Designing a minibinder for a Bacteroidota DUF4442 domain-containing protein

This site poses a problem of mixed chemistry. The target's helices expose leucines and aromatic rings beside lysines and arginines, so a binder must cover oily surface while accommodating charge. The structures and binding effects described here come from computation, not measurement.

Target sequence: MSFYQELANLLEKSPNKHKYLKLFFNISPMYRRSCGRLIEISKDMHYIKGKIIFSYKNMNYMGTMFGGSMLSATDPIYMVQLTQILGKKYVVWDKSVKAKFKRPIKKTVWVEYIFTENEIKNIKKIIEEEDEITITKQLKIKDIEGNVYAELEKELYVSTLAFYKEKLRLRESNK

Starting 72-residue binder: SLEELLESIEEAKESNPELAEMMLEVMEDLGGGDLSESQADVLLMLFEIGQSQADEFVEEFKEFKEEEEEEQ

This is the structural model for those sequences.
């Protein structure tokens, strides 16, 4: 079990889990290097808001925000969010990312991560029927006025823990 | 381990009392005196990260405490 999974287990019984997740993400060296900062995590985990700060730390040769900063600041959020919503009986993995950098960025920008109750119900239903699913999330990186600067498409793998363990066992036995 | 976690907090008391007080508060809130060895190891790693960035850790926790008070 990874360090972050152990941390999530430690936080599970706390009424302040969402606040501790925000705290620990924002101090983690990995996330600080992305120039990302989480500003809001709802108690039910269905809503997360973050920002990506523009400075010399993520400025590219052209004087605009380095695309890698946008990728790294957004990469872990959906996976952690969905893991927390679904709980221990499920596994979630990042599968792929596609990015469109539409406009150069020279200022702080924002991003929102949302899972609806209907999305969660649908994910659980498909996993009940098919054991696993790949989902696609669309996210937009915007300024305070709502202008879109970049669009990302994130694929996530989801299955039951039981199914995933059997899948790994079969893979190891075929080596 | 729990022993190593407690030693880390005691060492912090000498160099950064505000950080050490914060570490104790987090440990009490999350563990309540019932930490497993694996949970203690997680907290120890978090506190080692926080010590390397003590000013930021303290500032984030002050914001945490302000948000908690507003909700009560």
């Amino acid at each position: 079990m990874s360090f972050y999974q152990e941390l999530a287990n430690l936080l599970e019984k706390s009424p302040n889990k969402h606040k501790y997740l925000k705290l620990f993400f924002n101090i983690s060296p990995m996330y600080r290097r992305s120039c990302g900062r989480l500003i809001e995590i709802s108690k039910d985990m269905h809503y997360i808001k973050g920002k990506i700060i523009f400075s010399y730390k993520n400025m590219n040769y052209m004087g605009t925000m380095f695309g890698g900063s946008m990728l790294s600041a957004t990469d872990p959020i959906y996976m952690v969010q969905l893991t927390q919503i679904l709980g221990k009986k499920y596994v979630v993995w990042d599968k792929s990312v596609k990015a469109k950098f539409k406009r150069p960025i020279k200022k702080t920008v924002w991003v929102e991560y949302i899972f609806t109750e209907n999305e969660i119900k649908n994910i659980k239903k498909i996993i009940e029927e098919e054991d696993e699913i790949t989902i696609t999330k669309q996210l937009k990186i915007k300024d305070i006025e709502g202008n879109v600067y970049a669009e990302l498409e994130k694929e996530l793998y989801v299955s039951t823990l039981a199914f995933y363990k059997e899948k790994l066992r079969l893979r190891e036995s075929n080596k | 381990s729990l022993e190593e976690l407690l030693e880390s907090i005691e060492e912090a008391k000498e160099s950064n009392p505000e950080l050490a007080e914060m570490m104790l508060e987090v440990m009490e809130d999350l563990g309540g005196g019932d930490l497993s060895e694996s949970q203690a190891d997680v907290l120890l790693m978090l506190f080692e990260i926080g010590q390397s960035q003590a000013d930021e850790f303290v500032e984030e926790f002050k914001e945490f405490k302000e948000e908690e008070e507003e909700e009560q």

Each round mutates the parent, the best design so far, and is compared with it.

1. How does predicted affinity change with L46->Y and E56->V? It rises, and both mutations enter the parent. In the binder's third helix, Y46 keeps leucine's contacts with target F3, L7 and F24 and also reaches I27. In the fourth, V56 gives up a salt bridge to target R32 but packs against both R32 and I27. Broader nonpolar coverage may explain the gain, though this round cannot divide the credit.

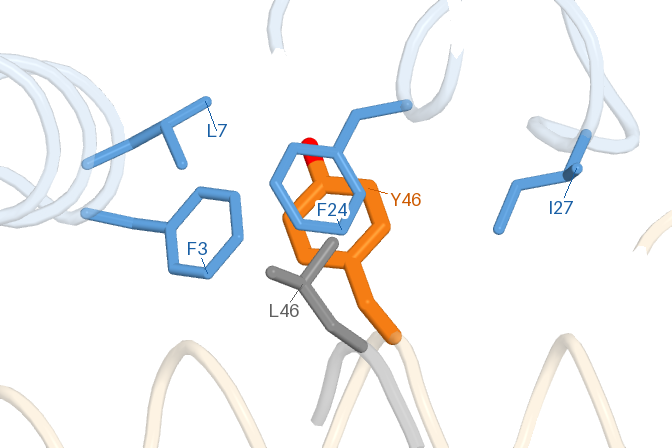
L46->Y beside target F3, L7, F24 and I27, with the old side chain gray, the new one orange and target residues blue. Here and below, any dashes link polar atoms that lie close in one sampled model; the description keeps to bonds found in a majority of the models.

2. Does V26->I strengthen or weaken the modelled complex? It strengthens it, and I26 is carried forward. Both side chains rest against target Y20 from the binder's second helix. Isoleucine keeps valine's branching and adds a carbon, plausibly filling the space better.

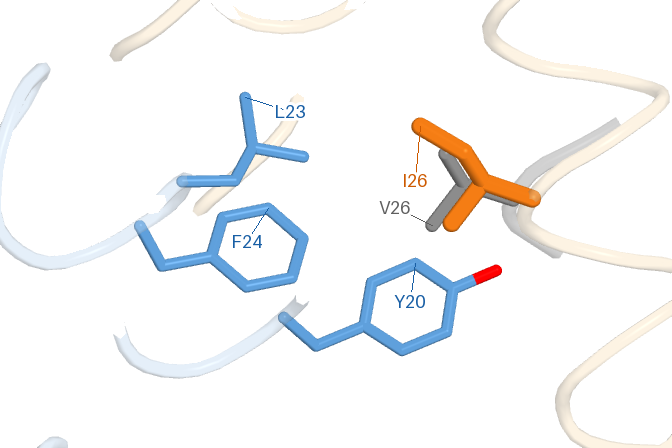
V26->I with target Y20, L23 and F24.

3. Is V56->E worth pursuing for binding? Not on this prediction, which is about unchanged, so V56 stays. Glutamate restores the salt bridge to target R32 while still packing against it. The indifference suggests that Y46 supplied most of the first round's gain.

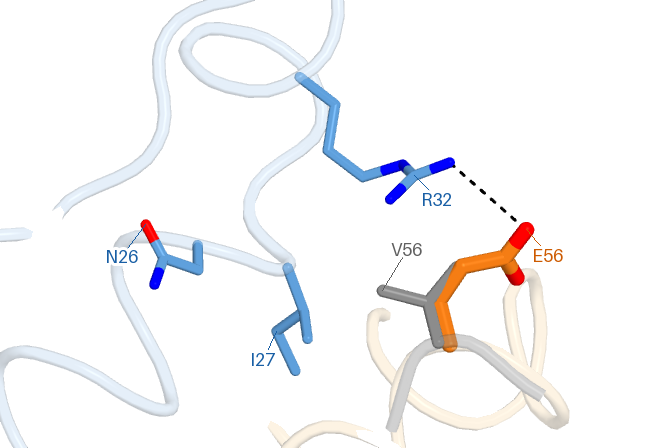
V56->E with target N26, I27 and R32.

4. What happens to predicted affinity with D29->L and M45->G? It falls steeply, and the model cannot place the binder with confidence. In the parent, D29 hydrogen-bonds to target Y20 and M45 lies against target F3. Leucine cannot make that bond, while glycine removes a side chain and tends to loosen helices. Either could be responsible.

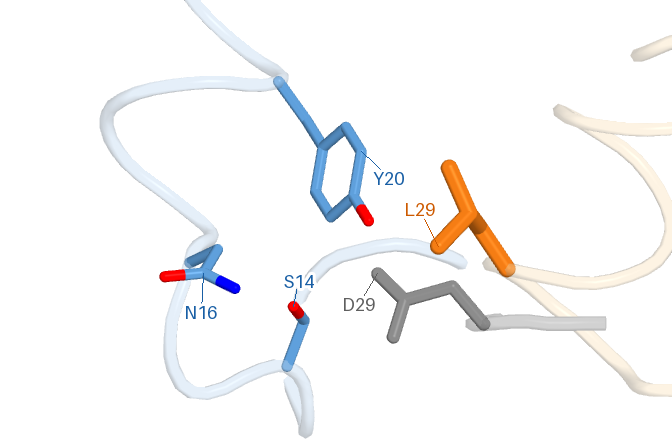
D29->L with target S14, N16 and Y20.

5. Is the modelled complex stronger or weaker with L30->A? Weaker. From the second helix, leucine spans target L10, L11 and Y20, whereas alanine reaches only L10. New contacts elsewhere apparently cannot make up for uncovering this hydrophobic patch.

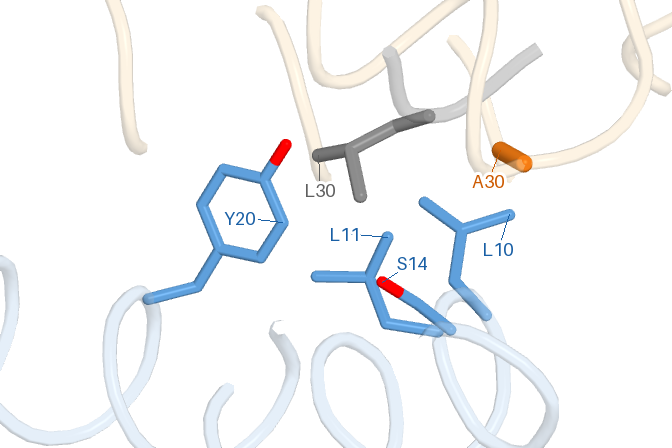
L30->A with target L10, L11, S14 and Y20.

6. Does F57->M merit pursuing? Not for binding, as predicted affinity holds steady. Methionine keeps the fourth helix against target I27 but loses the ring's contact with L23, which therefore seems dispensable. The parent retains F57.

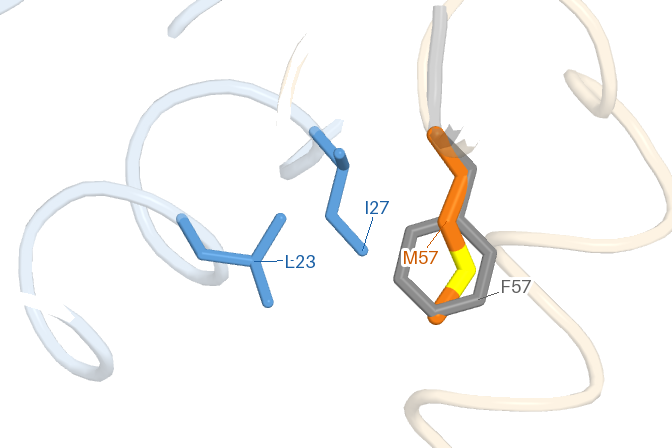
F57->M with target L23 and I27.

7. Where do I26->L and E68->L take predicted affinity? Sharply down, with no reliable bound arrangement. The parent's I26 sits against target Y20, while E68, late in the fourth helix, only grazes target N16 and K19. Leucine's different branching might fit poorly beside Y20, but the paired mutations leave the cause open.

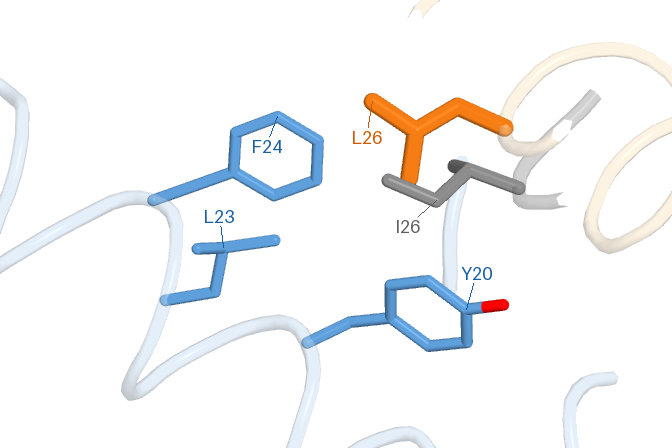
I26->L with target Y20, L23 and F24.

8. Does E59->D tighten or loosen the predicted complex? It does neither, and the parent stands. Neither acid at this fourth-helix position makes lasting contact with the target, so shortening it probably leaves the interface undisturbed.

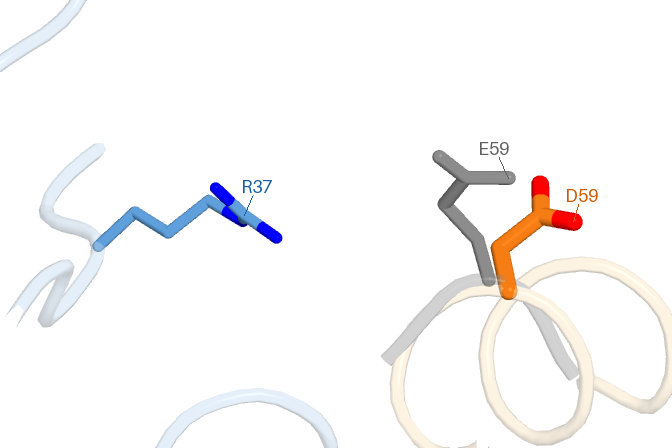
E59->D with target R37.

9. Is the Q53->Y variant worth following up? No, it is predicted to bind worse. From a binder loop, glutamine hydrogen-bonds to target R32 and the backbone of I27. Tyrosine keeps only the packing against R32. The cost could lie in the missing bonds or in accommodating a bulky ring.

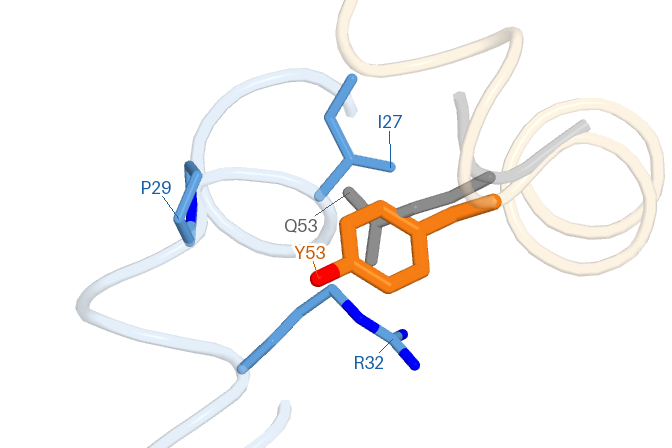
Q53->Y with target I27, P29 and R32.

10. How does predicted affinity respond to I49->T? It falls. Isoleucine in the third helix covers target I27 and P29, while the smaller, more polar threonine touches only P29. Binder Q53 also loses its bond to the I27 backbone. This oily spot appears to favor a larger hydrocarbon side chain.

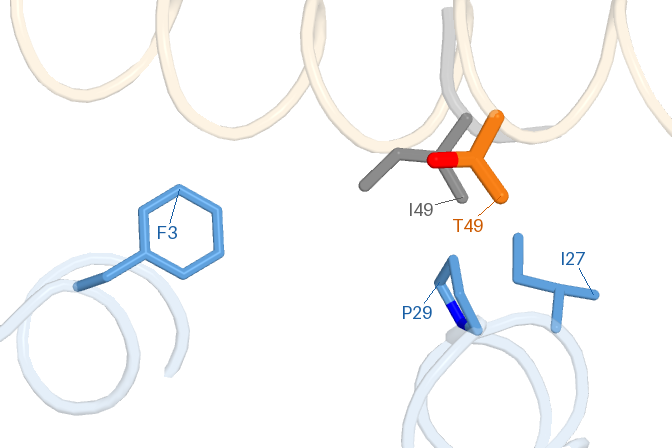
I49->T with target I27, P29 and R32's neighbor site omitted, alongside F3.

11. Does E68->V strengthen or weaken the computed complex? It strengthens it, and V68 joins the parent. Glutamate merely brushes target N16 and K19, whereas valine packs against K19, presumably along the hydrocarbon part of the lysine. Binder V42 also gains contact with target L10, though some polar contacts elsewhere disappear.

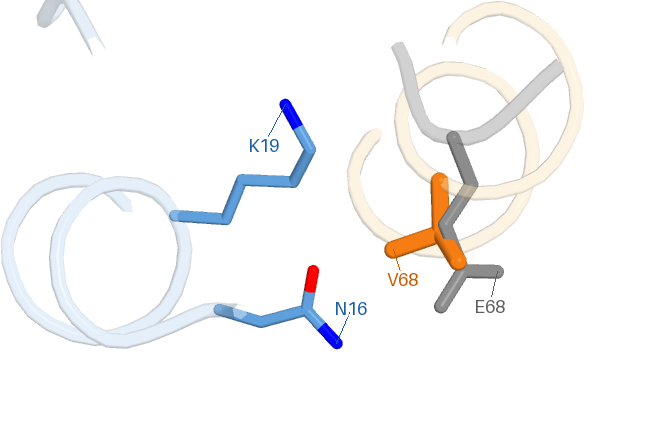
E68->V with target N16 and K19.

12. Is F64->H worth pursuing? No, its predicted binding is far worse. Phenylalanine in the fourth helix lies against target N16, K19 and Y20, and histidine keeps only K19 and Y20. A smaller, more polar ring may seal this spot poorly, although the contact changes look modest for so large a drop.

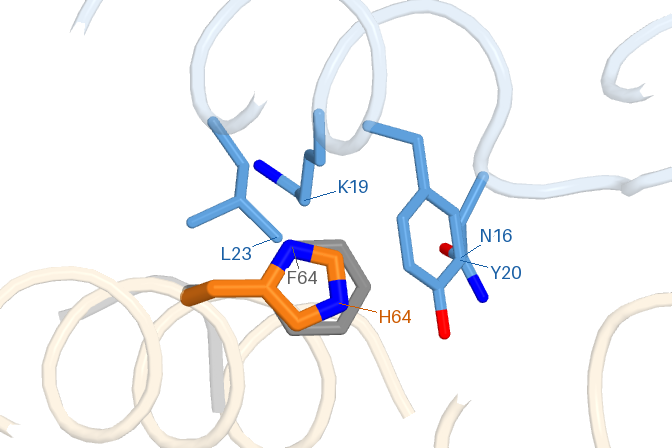
F64->H with target N16, K19, Y20 and L23.

13. What does E60->D do to predicted affinity? It leaves it about level, so E60 stays. The shorter acid in the fourth helix keeps the salt bridge to target R37 but stops packing against N26 and I27. That packing seems to contribute little.

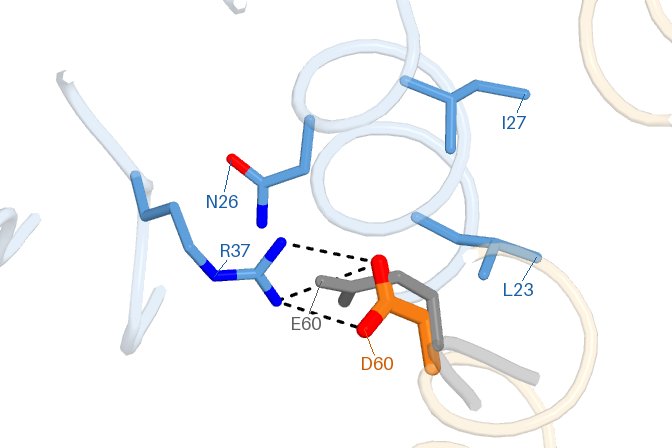
E60->D with target L23, N26, I27 and R37.

14. Do E63->Q and F64->Y strengthen or weaken the modelled complex? They weaken it. Q63 replaces a salt bridge to target R37 with a hydrogen bond. Y64 keeps the ring's packing and adds hydrogen bonds to target N16 and Y20. A hydroxyl must shed water to make such bonds, which may cancel their value, but neither mutation is tested alone.

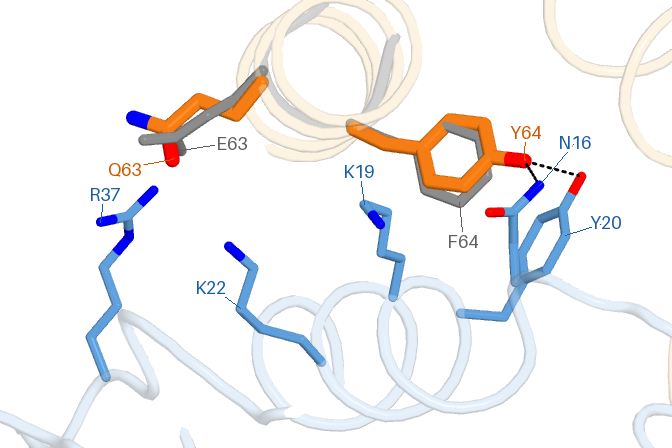
F64->Y and E63->Q with target N16, K19, Y20, K22 and R37.

15. Does D29->T deserve pursuit? No, it is expected to bind far worse. Aspartate in the second helix both packs against target Y20 and hydrogen-bonds to it, while threonine hardly reaches it. The carboxylate is probably an anchor, and its loss could also explain the collapse in round 4.

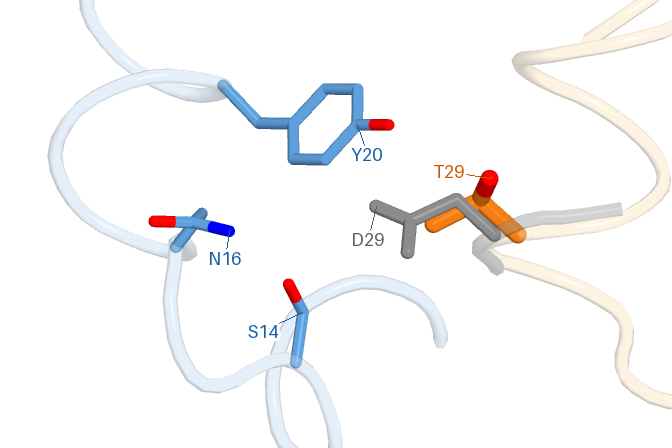
D29->T with target S14, N16 and Y20.

16. How does predicted affinity move with M45->N and Q53->A? It holds steady, and neither is kept. N45 still contacts target F3 from the third helix. A53 loses the hydrogen bonds to target I27 and R32 and scarcely touches R32. Unless N45 compensates, those bonds are expendable, pointing to tyrosine's bulk as the problem in round 9.

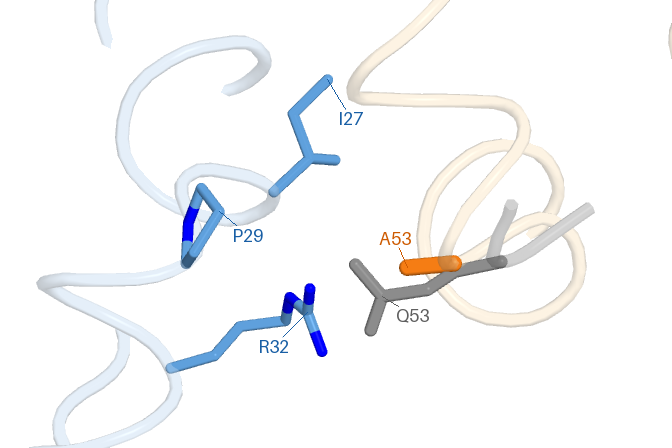
Q53->A with target I27, P29 and R32.

17. Is the computed complex stronger or weaker with M45->H and E63->K? Stronger, and both are kept. H45 packs against target F3, as methionine did. K63 replaces the salt bridge to target R37 with a nearby like charge, and binder Q53 loses its hydrogen bonds. Histidine might suit the F3 ring, but the contacts do not explain the gain, and neither mutation can claim it alone.

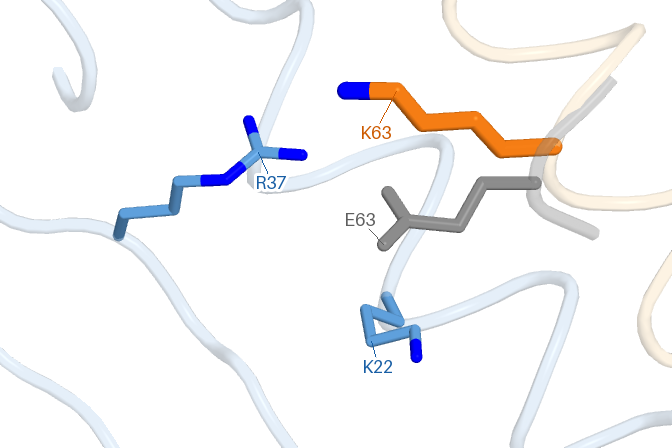
E63->K with target K22 and R37.

The best design overall comes from round 17. It carries V26->I, M45->H, L46->Y, E56->V, E63->K and E68->V, has a confidently modelled interface, and is predicted to bind far better than the start.

Final binder: SLEELLESIEEAKESNPELAEMMLEIMEDLGGGDLSESQADVLLHYFEIGQSQADVFVEEFKKFKEEVEEEQ

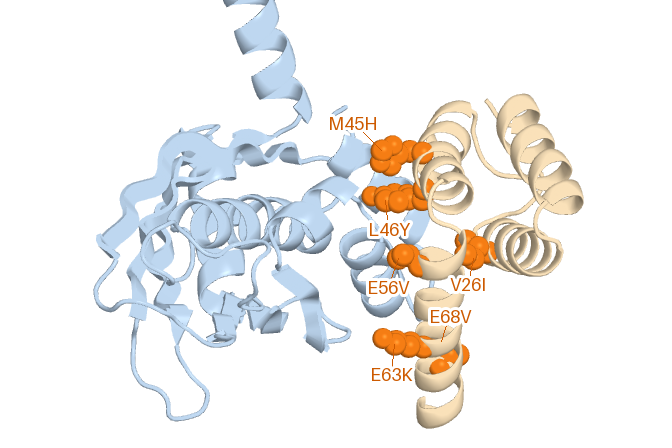
The final complex, with the target pale blue, the binder pale orange and side chains that differ from the start as orange spheres.

What does this target want from a binder? The predictions favor close attention to target Y20, with isoleucine at binder position 26, aspartate at 29, leucine at 30 and phenylalanine at 64. They also favor hydrophobic cover across target F3, F24, I27 and P29, supplied by I49 and probably Y46, and valine at 68 against target K19.

Binder positions 56, 57, 59 and 60 tolerate the alternatives tried, and salt bridges at 56 and 63 appear optional. H45 and K63 are supported only as a pair. The predictions argue against removing the acid at 29, shrinking 30 or 49, putting a bulky ring at 53 or using a more polar ring at 64. Leucines at 26 and 68 together are also best avoided.